What a Nanobody Meets on a Strand Surface of a DUF4258 Protein

What should a binder do with a tyrosine that lies on a strand, among charged residues of both signs? That tyrosine is the most distinctive residue of the site we study here, on a bacterial DUF4258 domain-containing protein. Around it lie acids, lysines, a few greasy side chains and one face of a helix.

The target's sequence: MKIKFSRHAARRAKLYGIQLSVVEQIIRETNLIIGDQEIIRHIPDMNYPVKIVVAVKNELITVITNYPLKKGT
The starting nanobody's sequence: QVQLVESGGGVVQAGGSLRLSCAASGSSGIIIRMAWYRQAPGNVRRLVAAIRVLDGDINYEDSVRGRFTISRDNAENTVSLQMNSLKPEDTAIYYCNVKFYDEGYGRFLNSWGQGTQVTVSS

This is the structural model for those sequences.
């Protein structure tokens, strides 16, 4: 399993203070199928759940974007 | 919303070449896949070529492999289809398709162009 962050996902993670290692751990713990998917998880050090949007192809998982789900989103 | 503008269609003799182009524009969509489809009269719309933006993976319909080349430019919002060694069987309306993720709606969406006619005559 290889996890890759798009340029957009990396910029969003930096913007929102989302640690990439935490996103990787969530992905490894989630049962994913081939295709485009969303993951929503609460992260203990953050005030809002985080949405992680991925594309899964064979052994490659690409993070398309990731961002907190603030109230009203 | 991703908006698509197609160009490059026309009439060409068998054995000739055409280059289709599709420019994607719009708000905050993250483009995942860009593709060309075609629809001959009386038939369903079928995939011709696709490119995954995130890793560059390319897929072609068997009948066009080696004759058609899909590519993206450095702006990453334009997809092209170089069509060489054209045959009468390639006559169809060619449609640009873009799959994207819209952060505003929080979902995956597809946009389609209006289509451009390609006619290959003997």
């Amino acid at each position: 399993m290889k996890i890759k962050f798009s340029r957009h996902a990396a910029r969003r993670a930096k913007l929102y203070g989302i640690q990439l290692s935490v996103v990787e751990q969530i992905i490894r713990e989630t049962n994913l199928i081939i295709g485009d998917q969303e993951i929503i998880r609460h992260i203990p050090d953050m005030n809002y759940p985080v949405k992680i949007v991925v594309a899964v192809k064979n052994e490659l998982i690409t993070v398309i974007t990731n961002y907190p789900l603030k109230k009203g989103t | 919303q991703v908006q698509l503008v197609e160009s490059g269609g026309g009439v060409v003799q068998a054995g000739g070449s055409l280059r289709l182009s599709c420019a994607a524009s719009g708000s905050s969509g993250i483009i995942i896949r860009m593709a060309w489809y075609r629809q001959a009269p009386g038939n369903v719309r079928r995939l011709v070529a696709a490119i995954r933006v995130l890793d560059g993976d390319i897929n072609y319909e068997d009948s066009v492999r080696g004759r058609f080349t899909i590519s993206r430019d450095n702006a990453e919002n334009t997809v092209s289809l170089q069509m060489n060694s054209l045959k009468p069987e390639d006559t169809a309306i060619y449609y640009c398709n873009v799959k994207f993720y819209d952060e505003g709606y929080g979902r995956f969406l597809n946009s389609w162009g209006q289509g451009t006619q390609v006619t290959v005559s003997s």

Numbering simply runs along each chain as shown, not by an antibody scheme. The tyrosine is the target's Tyr67. In the starting design, the binder's third loop, CDR3, lies over Tyr67 and its neighbors Glu38, Lys51 and Asp36, while CDR1 and CDR2 cover Ile64, Thr62 and the loop residue Lys57. Nobody has made or tested any of these binders: the structures are computed, and so is every effect on binding. In each round, one edit is tried on the best design so far. Try to answer before reading on.

1. Consider G106I, in CDR3 of the binder. If this were the only difference from the best design so far, would binding remain the same? No, it is predicted to fall sharply, and Gly106 stays. Gly106 only grazes the target's Glu38, Lys51 and Tyr67. With Ile106, the model no longer settles on a placement for the binder, so there are no new contacts to read. A likely reason is bulk: a glycine has no side chain, and isoleucine brings a large one into a tight spot.

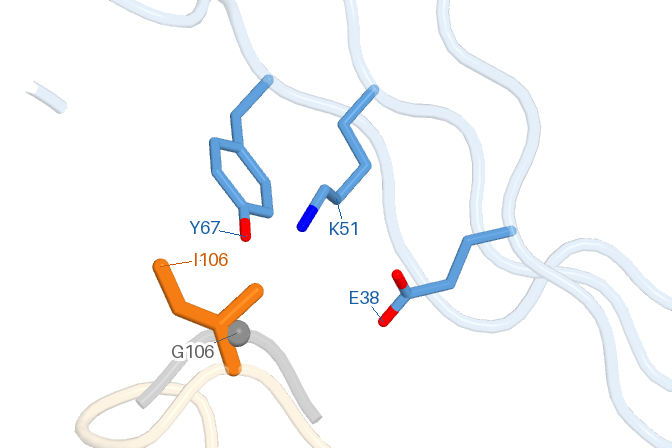
G106I beside the target's Glu38, Lys51 and Tyr67, with the old side chain in gray, the new one in orange and the target's residues in blue. Here and below, any dashes link polar atoms that lie close in one sampled model; some don't hold up in repeat predictions, and the text doesn't count them.

2. Now E103L, also in CDR3. How, does it change binding to the target? It is expected to erode it, plainly though not drastically, so Glu103 is kept. Glu103 forms a salt bridge with Arg12 on the target's helix, hydrogen-bonds to His8 and Thr65, and lies against Thr65 and Tyr67. Leu103 keeps only a greasy contact with His8. The inference is simple: leucine has neither the charge to pair with Arg12 nor the polar atoms for the hydrogen bonds.

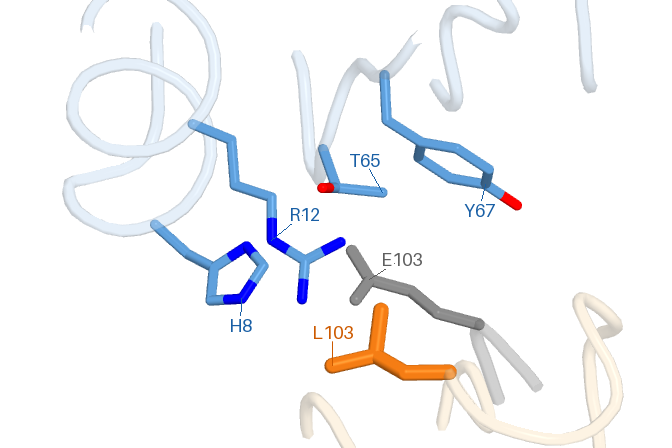
E103L beside the target's His8, Arg12, Thr65 and Tyr67.

3. Take F108R, near the end of CDR3. How should this variant be ranked against the best design so far? Far below it, by prediction, and Phe108 remains. Phe108 rests on Asp36, Gln37 and Val53, all on strands of the target. Arg108 leaves the model without a trustworthy pose, so we cannot say where the arginine goes. Perhaps a long, charged side chain is a poor substitute for a flat aromatic ring against Val53.

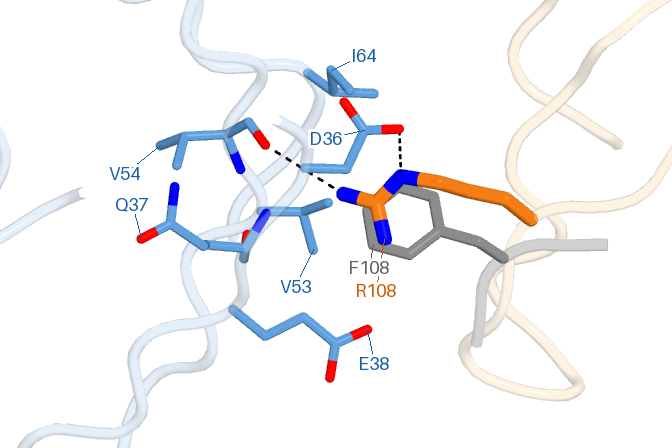
F108R beside the target's Asp36, Gln37, Glu38, Val53, Val54 and Ile64.

4. Return to position 106 with a smaller change, G106A. Does it improve binding to the target? No, the prediction is much weaker binding, and the glycine stays again. Ala106 still brushes Glu38 and Lys51, but loses touch with Tyr67. The larger change is next door, where the binder's Tyr101 loses its hydrogen bonds to Lys51 and Tyr67. Phe108 picks up a contact with Ile64, which evidently does not compensate. Even one added methyl group seems to disturb this part of the loop.

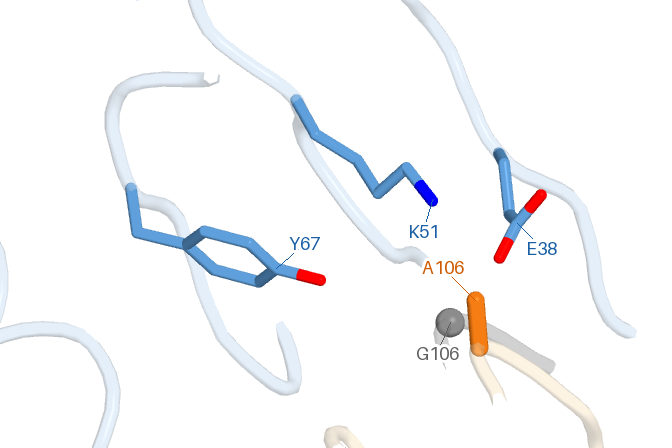
G106A beside the target's Glu38, Lys51 and Tyr67.

5. At the start of CDR3, try K99N. If nothing else differed from the best design so far, would binding hold steady? No, it is predicted to drop by a large margin, so Lys99 is retained. Lys99 makes a salt bridge with the target's Asp36. Asn99 makes only a glancing contact with the same residue. Asparagine is shorter and carries no charge, which probably explains the loss: the acid is left without this partner.

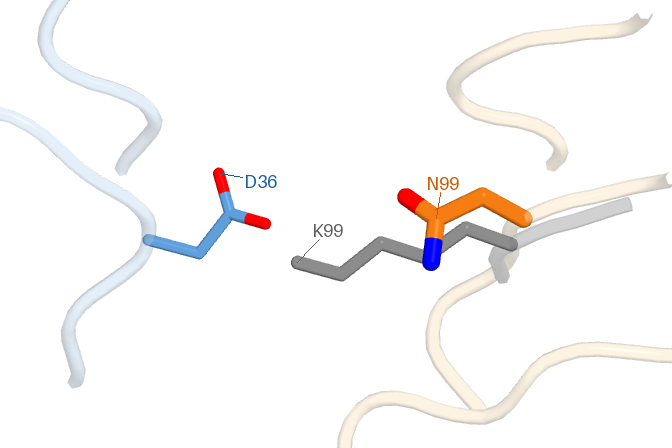
K99N beside the target's Asp36.

6. What about F108Y, which keeps the ring and adds one hydroxyl? What does it do to binding? It is predicted to weaken it severely, and Phe108 is kept. The phenylalanine's contacts with Asp36, Gln37 and Val53 cannot be compared with new ones, because the model finds no reliable placement for the variant. We may suspect that the extra polar group is unwelcome, but the contacts themselves do not show why.

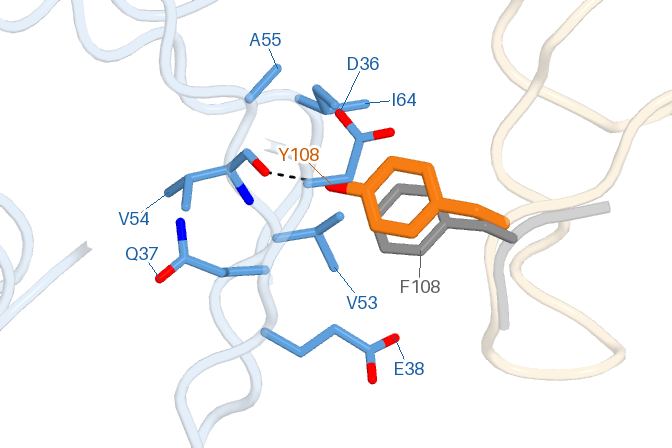
F108Y beside the target's Asp36, Gln37, Glu38, Val53, Val54, Ala55 and Ile64.

7. Next comes Y101I, in the middle of CDR3. Where does the variant rank against the best design so far? Far below, according to the prediction, and Tyr101 stays. This tyrosine hydrogen-bonds to Glu38, Lys51 and Tyr67 while lying against Glu38, Val53 and Thr65. With Ile101 the modelled pose is no longer dependable. Isoleucine is greasy enough for Val53, but its side chain cannot form hydrogen bonds, and that is the likeliest cost.

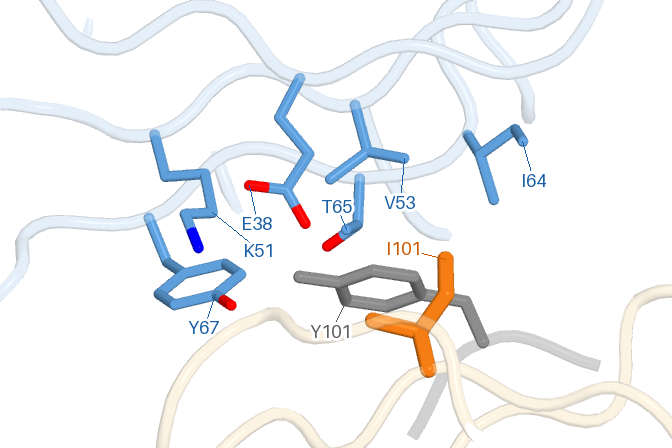
Y101I beside the target's Glu38, Lys51, Val53, Ile64, Thr65 and Tyr67.

8. Consider R107G, between Gly106 and Phe108. Does it improve binding to the target? Yes, by prediction, and the edit is carried forward. The surprise is that position 107 itself hardly changes, since both Arg107 and Gly107 merely skim Glu38. The gains appear elsewhere: the binder's Arg52 forms a salt bridge with Asp36, Tyr101 now also lies against Tyr67, and the backbone of Gly106 hydrogen-bonds to Lys51. One inference is that losing a bulky side chain lets the neighboring residues settle better.

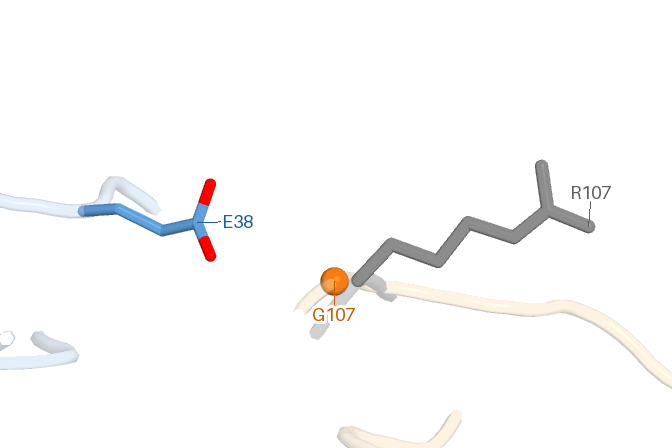
R107G beside the target's Glu38.

9. With Gly107 in place, try Y101R. If that were the sole difference, would binding be unchanged? No, a steep decline is predicted, and Tyr101 remains. The tyrosine had its three hydrogen bonds, to Glu38, Lys51 and Tyr67, and broad contact with Glu38, Val53, Thr65 and Tyr67. Arg101 gives no credible pose. Arginine can form hydrogen bonds, so their loss need not be the whole story; it lacks the aromatic ring, and its positive charge may sit badly near Lys51.

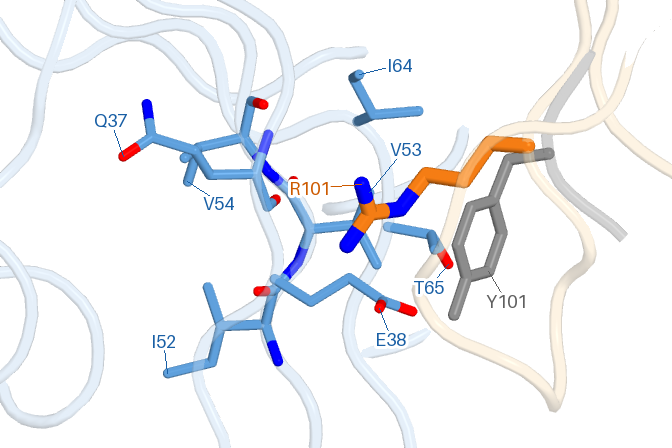
Y101R, laid onto the earlier design's pose, beside the target's Gln37, Glu38, Ile52, Val53, Val54, Ile64 and Thr65.

10. Move to CDR1 and the edit I30V. How does it change binding, in brief? It is expected to leave it about as it was, so Ile30 is kept. Ile30 rests on His8, Ile64 and Thr65; Val30 still covers His8 and Ile64 but no longer reaches Thr65. A salt bridge between the binder's Asp55 and Lys57 also disappears. Valine is only slightly smaller and just as greasy, which fits the small effect.

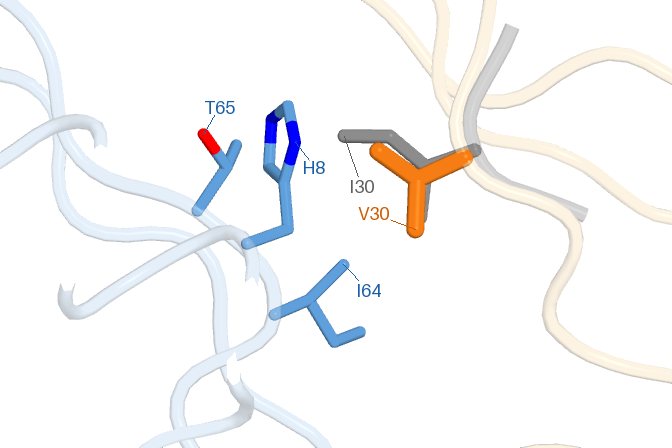
I30V beside the target's His8, Ile64 and Thr65.

11. In CDR2, R52D reverses a charge. Where should it rank against the best design so far? Above it, by prediction, and Asp52 joins Gly107 in the design. Arg52 had a salt bridge with Asp36. Asp52 gives that up and makes one with Lys57 instead. Why might that be a good trade? Arginine and Lys57 are both positive, whereas aspartate offers Lys57 the opposite charge.

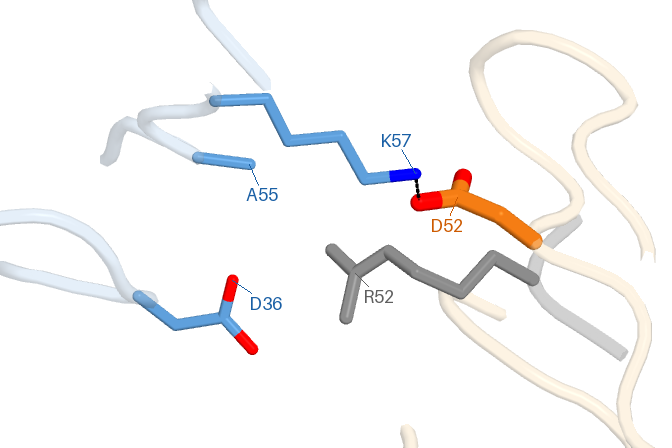
R52D beside the target's Asp36, Ala55 and Lys57.

12. The edit I30V returns, now alongside Asp52. Does it improve binding this time? No, it is again predicted to be roughly neutral, and Ile30 stays. As before, Val30 touches His8 and Ile64 and gives up Thr65. The Thr65 contact therefore seems to matter little, and either greasy side chain appears to serve.

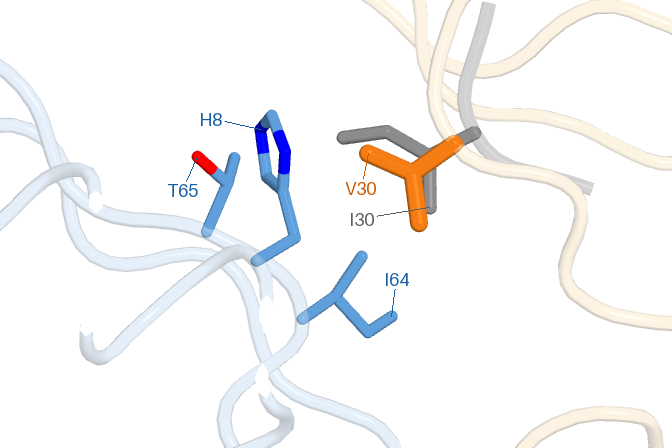
I30V, in the later design, beside the target's His8, Ile64 and Thr65.

13. At the recently changed position 107, consider G107S. If it were the only difference, would binding remain the same? Yes, near enough, the prediction says, and Gly107 is kept. Both residues just graze Glu38. Serine is small too, so this agrees with the idea that position 107 mainly needs to stay out of the way.

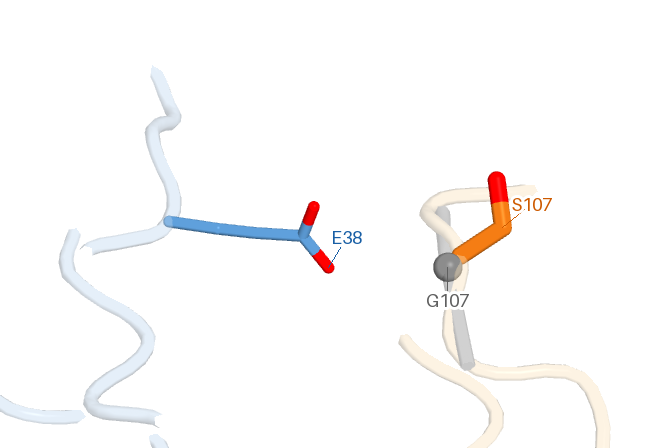
G107S beside the target's Glu38.

14. Y101T keeps a hydroxyl but drops the ring. What does it do to binding? It is predicted to undermine it badly, so Tyr101 is retained. Thr101 only brushes Glu38 and Val53, where the tyrosine had hydrogen bonds to Glu38 and Tyr67 and wide contact besides. Other residues of the binder suffer too: Glu103 loses its hydrogen bonds to His8 and Thr65, and Ile30 loses Ile64. Threonine is probably just too small to fill the tyrosine's place.

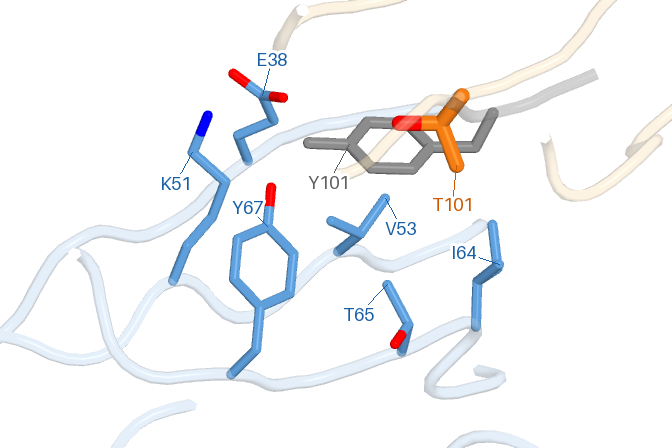
Y101T beside the target's Glu38, Lys51, Val53, Ile64, Thr65 and Tyr67.

15. Near the end of CDR2, D57L removes a charge. How does the variant rank against the best design so far? About level, by prediction, and Asp57 stays. Asp57 makes a salt bridge with the target's Lys57; Leu57 hardly meets it. Why is so little lost? Perhaps because Asp52 also pairs with that lysine, so one acid can cover for the other.

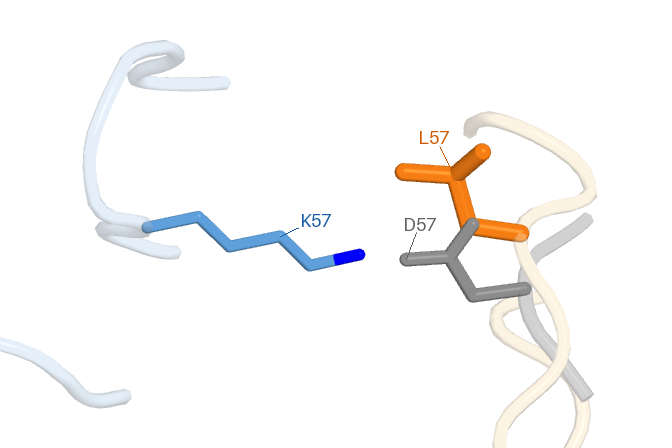
D57L beside the target's Lys57.

16. F108Y comes back, now with Gly107 and Asp52 present. Does it improve binding here? No, weaker binding is predicted, though the drop is less severe than before, and Phe108 remains. This time there is a pose to read. Tyr108 lies against Asp36, Val53 and Ile64, and its side chain hydrogen-bonds to the backbone of Gln37 and Val54. Those added bonds do not rescue it, and the contacts do not explain why.

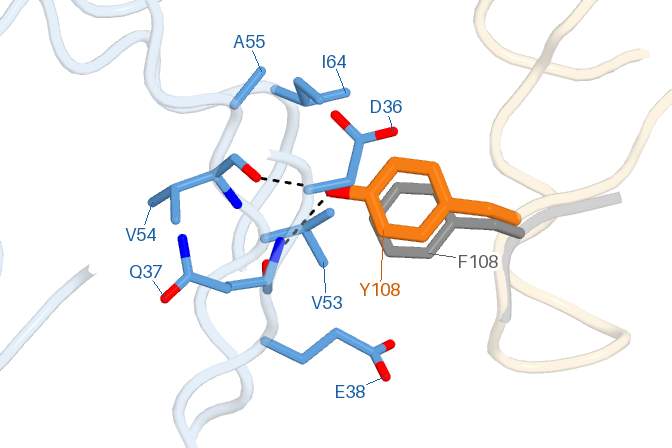
F108Y, in the later design, beside the target's Asp36, Gln37, Glu38, Val53, Val54, Ala55 and Ile64.

17. Back at position 52, try D52Y. If all else were equal, would binding stay the same? No, it is predicted to decrease, and Asp52 is kept. The aspartate's salt bridge with Lys57 gives way to simple contact between Tyr52 and the same lysine. Tyrosine is large but neutral, so the likely loss is the charge pairing.

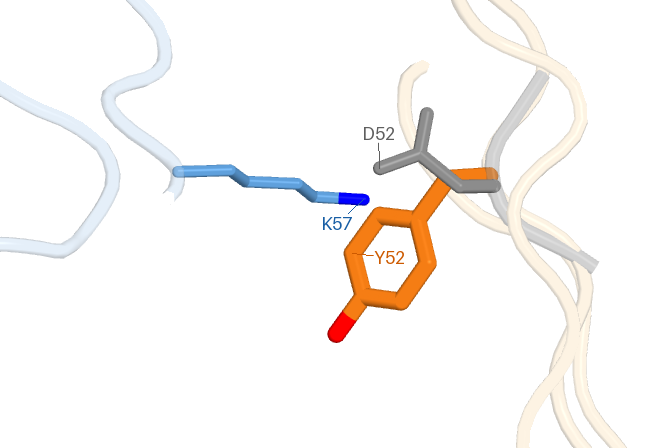
D52Y beside the target's Lys57.

18. Finally for CDR2, L54F exchanges one greasy side chain for a larger, aromatic one. What happens to binding, in short? It is predicted to strengthen, and Phe54 is carried forward. Leu54 rests on Thr62 and Ile64. Phe54 keeps both, adds Ser6, and its backbone gains a hydrogen bond to Lys4. The bigger ring plausibly covers more of the surface here.

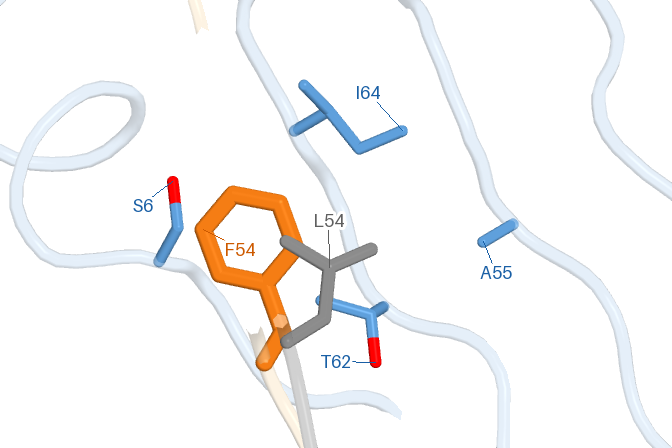
L54F beside the target's Ser6, Ala55, Thr62 and Ile64.

So which design comes out best? It is the one carrying R107G, R52D and L54F together, and it is predicted to bind far better than the starting nanobody.

The final design's sequence: QVQLVESGGGVVQAGGSLRLSCAASGSSGIIIRMAWYRQAPGNVRRLVAAIDVFDGDINYEDSVRGRFTISRDNAENTVSLQMNSLKPEDTAIYYCNVKFYDEGYGGFLNSWGQGTQVTVSS

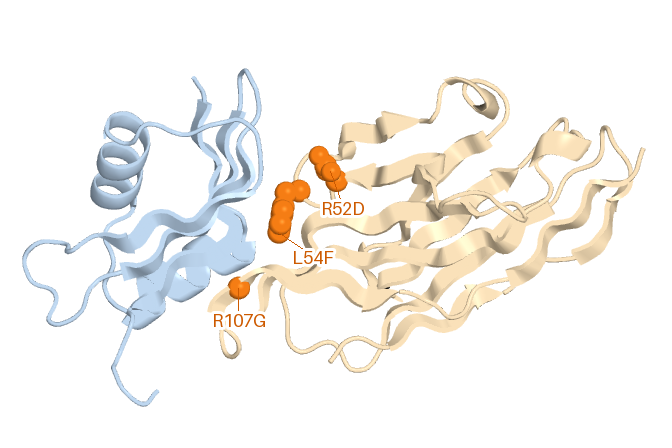
The whole final complex, with the target in pale blue, the binder in pale orange and the side chains that differ from the start as orange spheres.

What, then, does this target want from a binder? The predictions favor a CDR3 built around Tyr101, which combines a ring with hydrogen bonds to Glu38, Lys51 and Tyr67; isoleucine, arginine and threonine all fail badly there. They favor no side chain at all at 106, a small one at 107, and phenylalanine at 108, where arginine and tyrosine both do worse. At 99 a positive charge suits Asp36, and at 103 an acid suits Arg12, His8 and Thr65, though only one replacement was tried at each.

In CDR2, an acid at 52 answers Lys57 better than arginine or tyrosine does, while the acid at 57 looks dispensable when Asp52 is present. Position 54 favors a large aromatic side chain over leucine. In CDR1, isoleucine and valine at 30 appear interchangeable over His8 and Ile64.

What is best avoided? By these predictions, bulk at 106, loss of the ring at 101, loss of charge at 99 or 103, and a positive charge at 52 facing Lys57. An added hydrogen bond is no guarantee either, as Tyr108 shows. Whether the final nanobody truly binds is a question only an experiment can answer.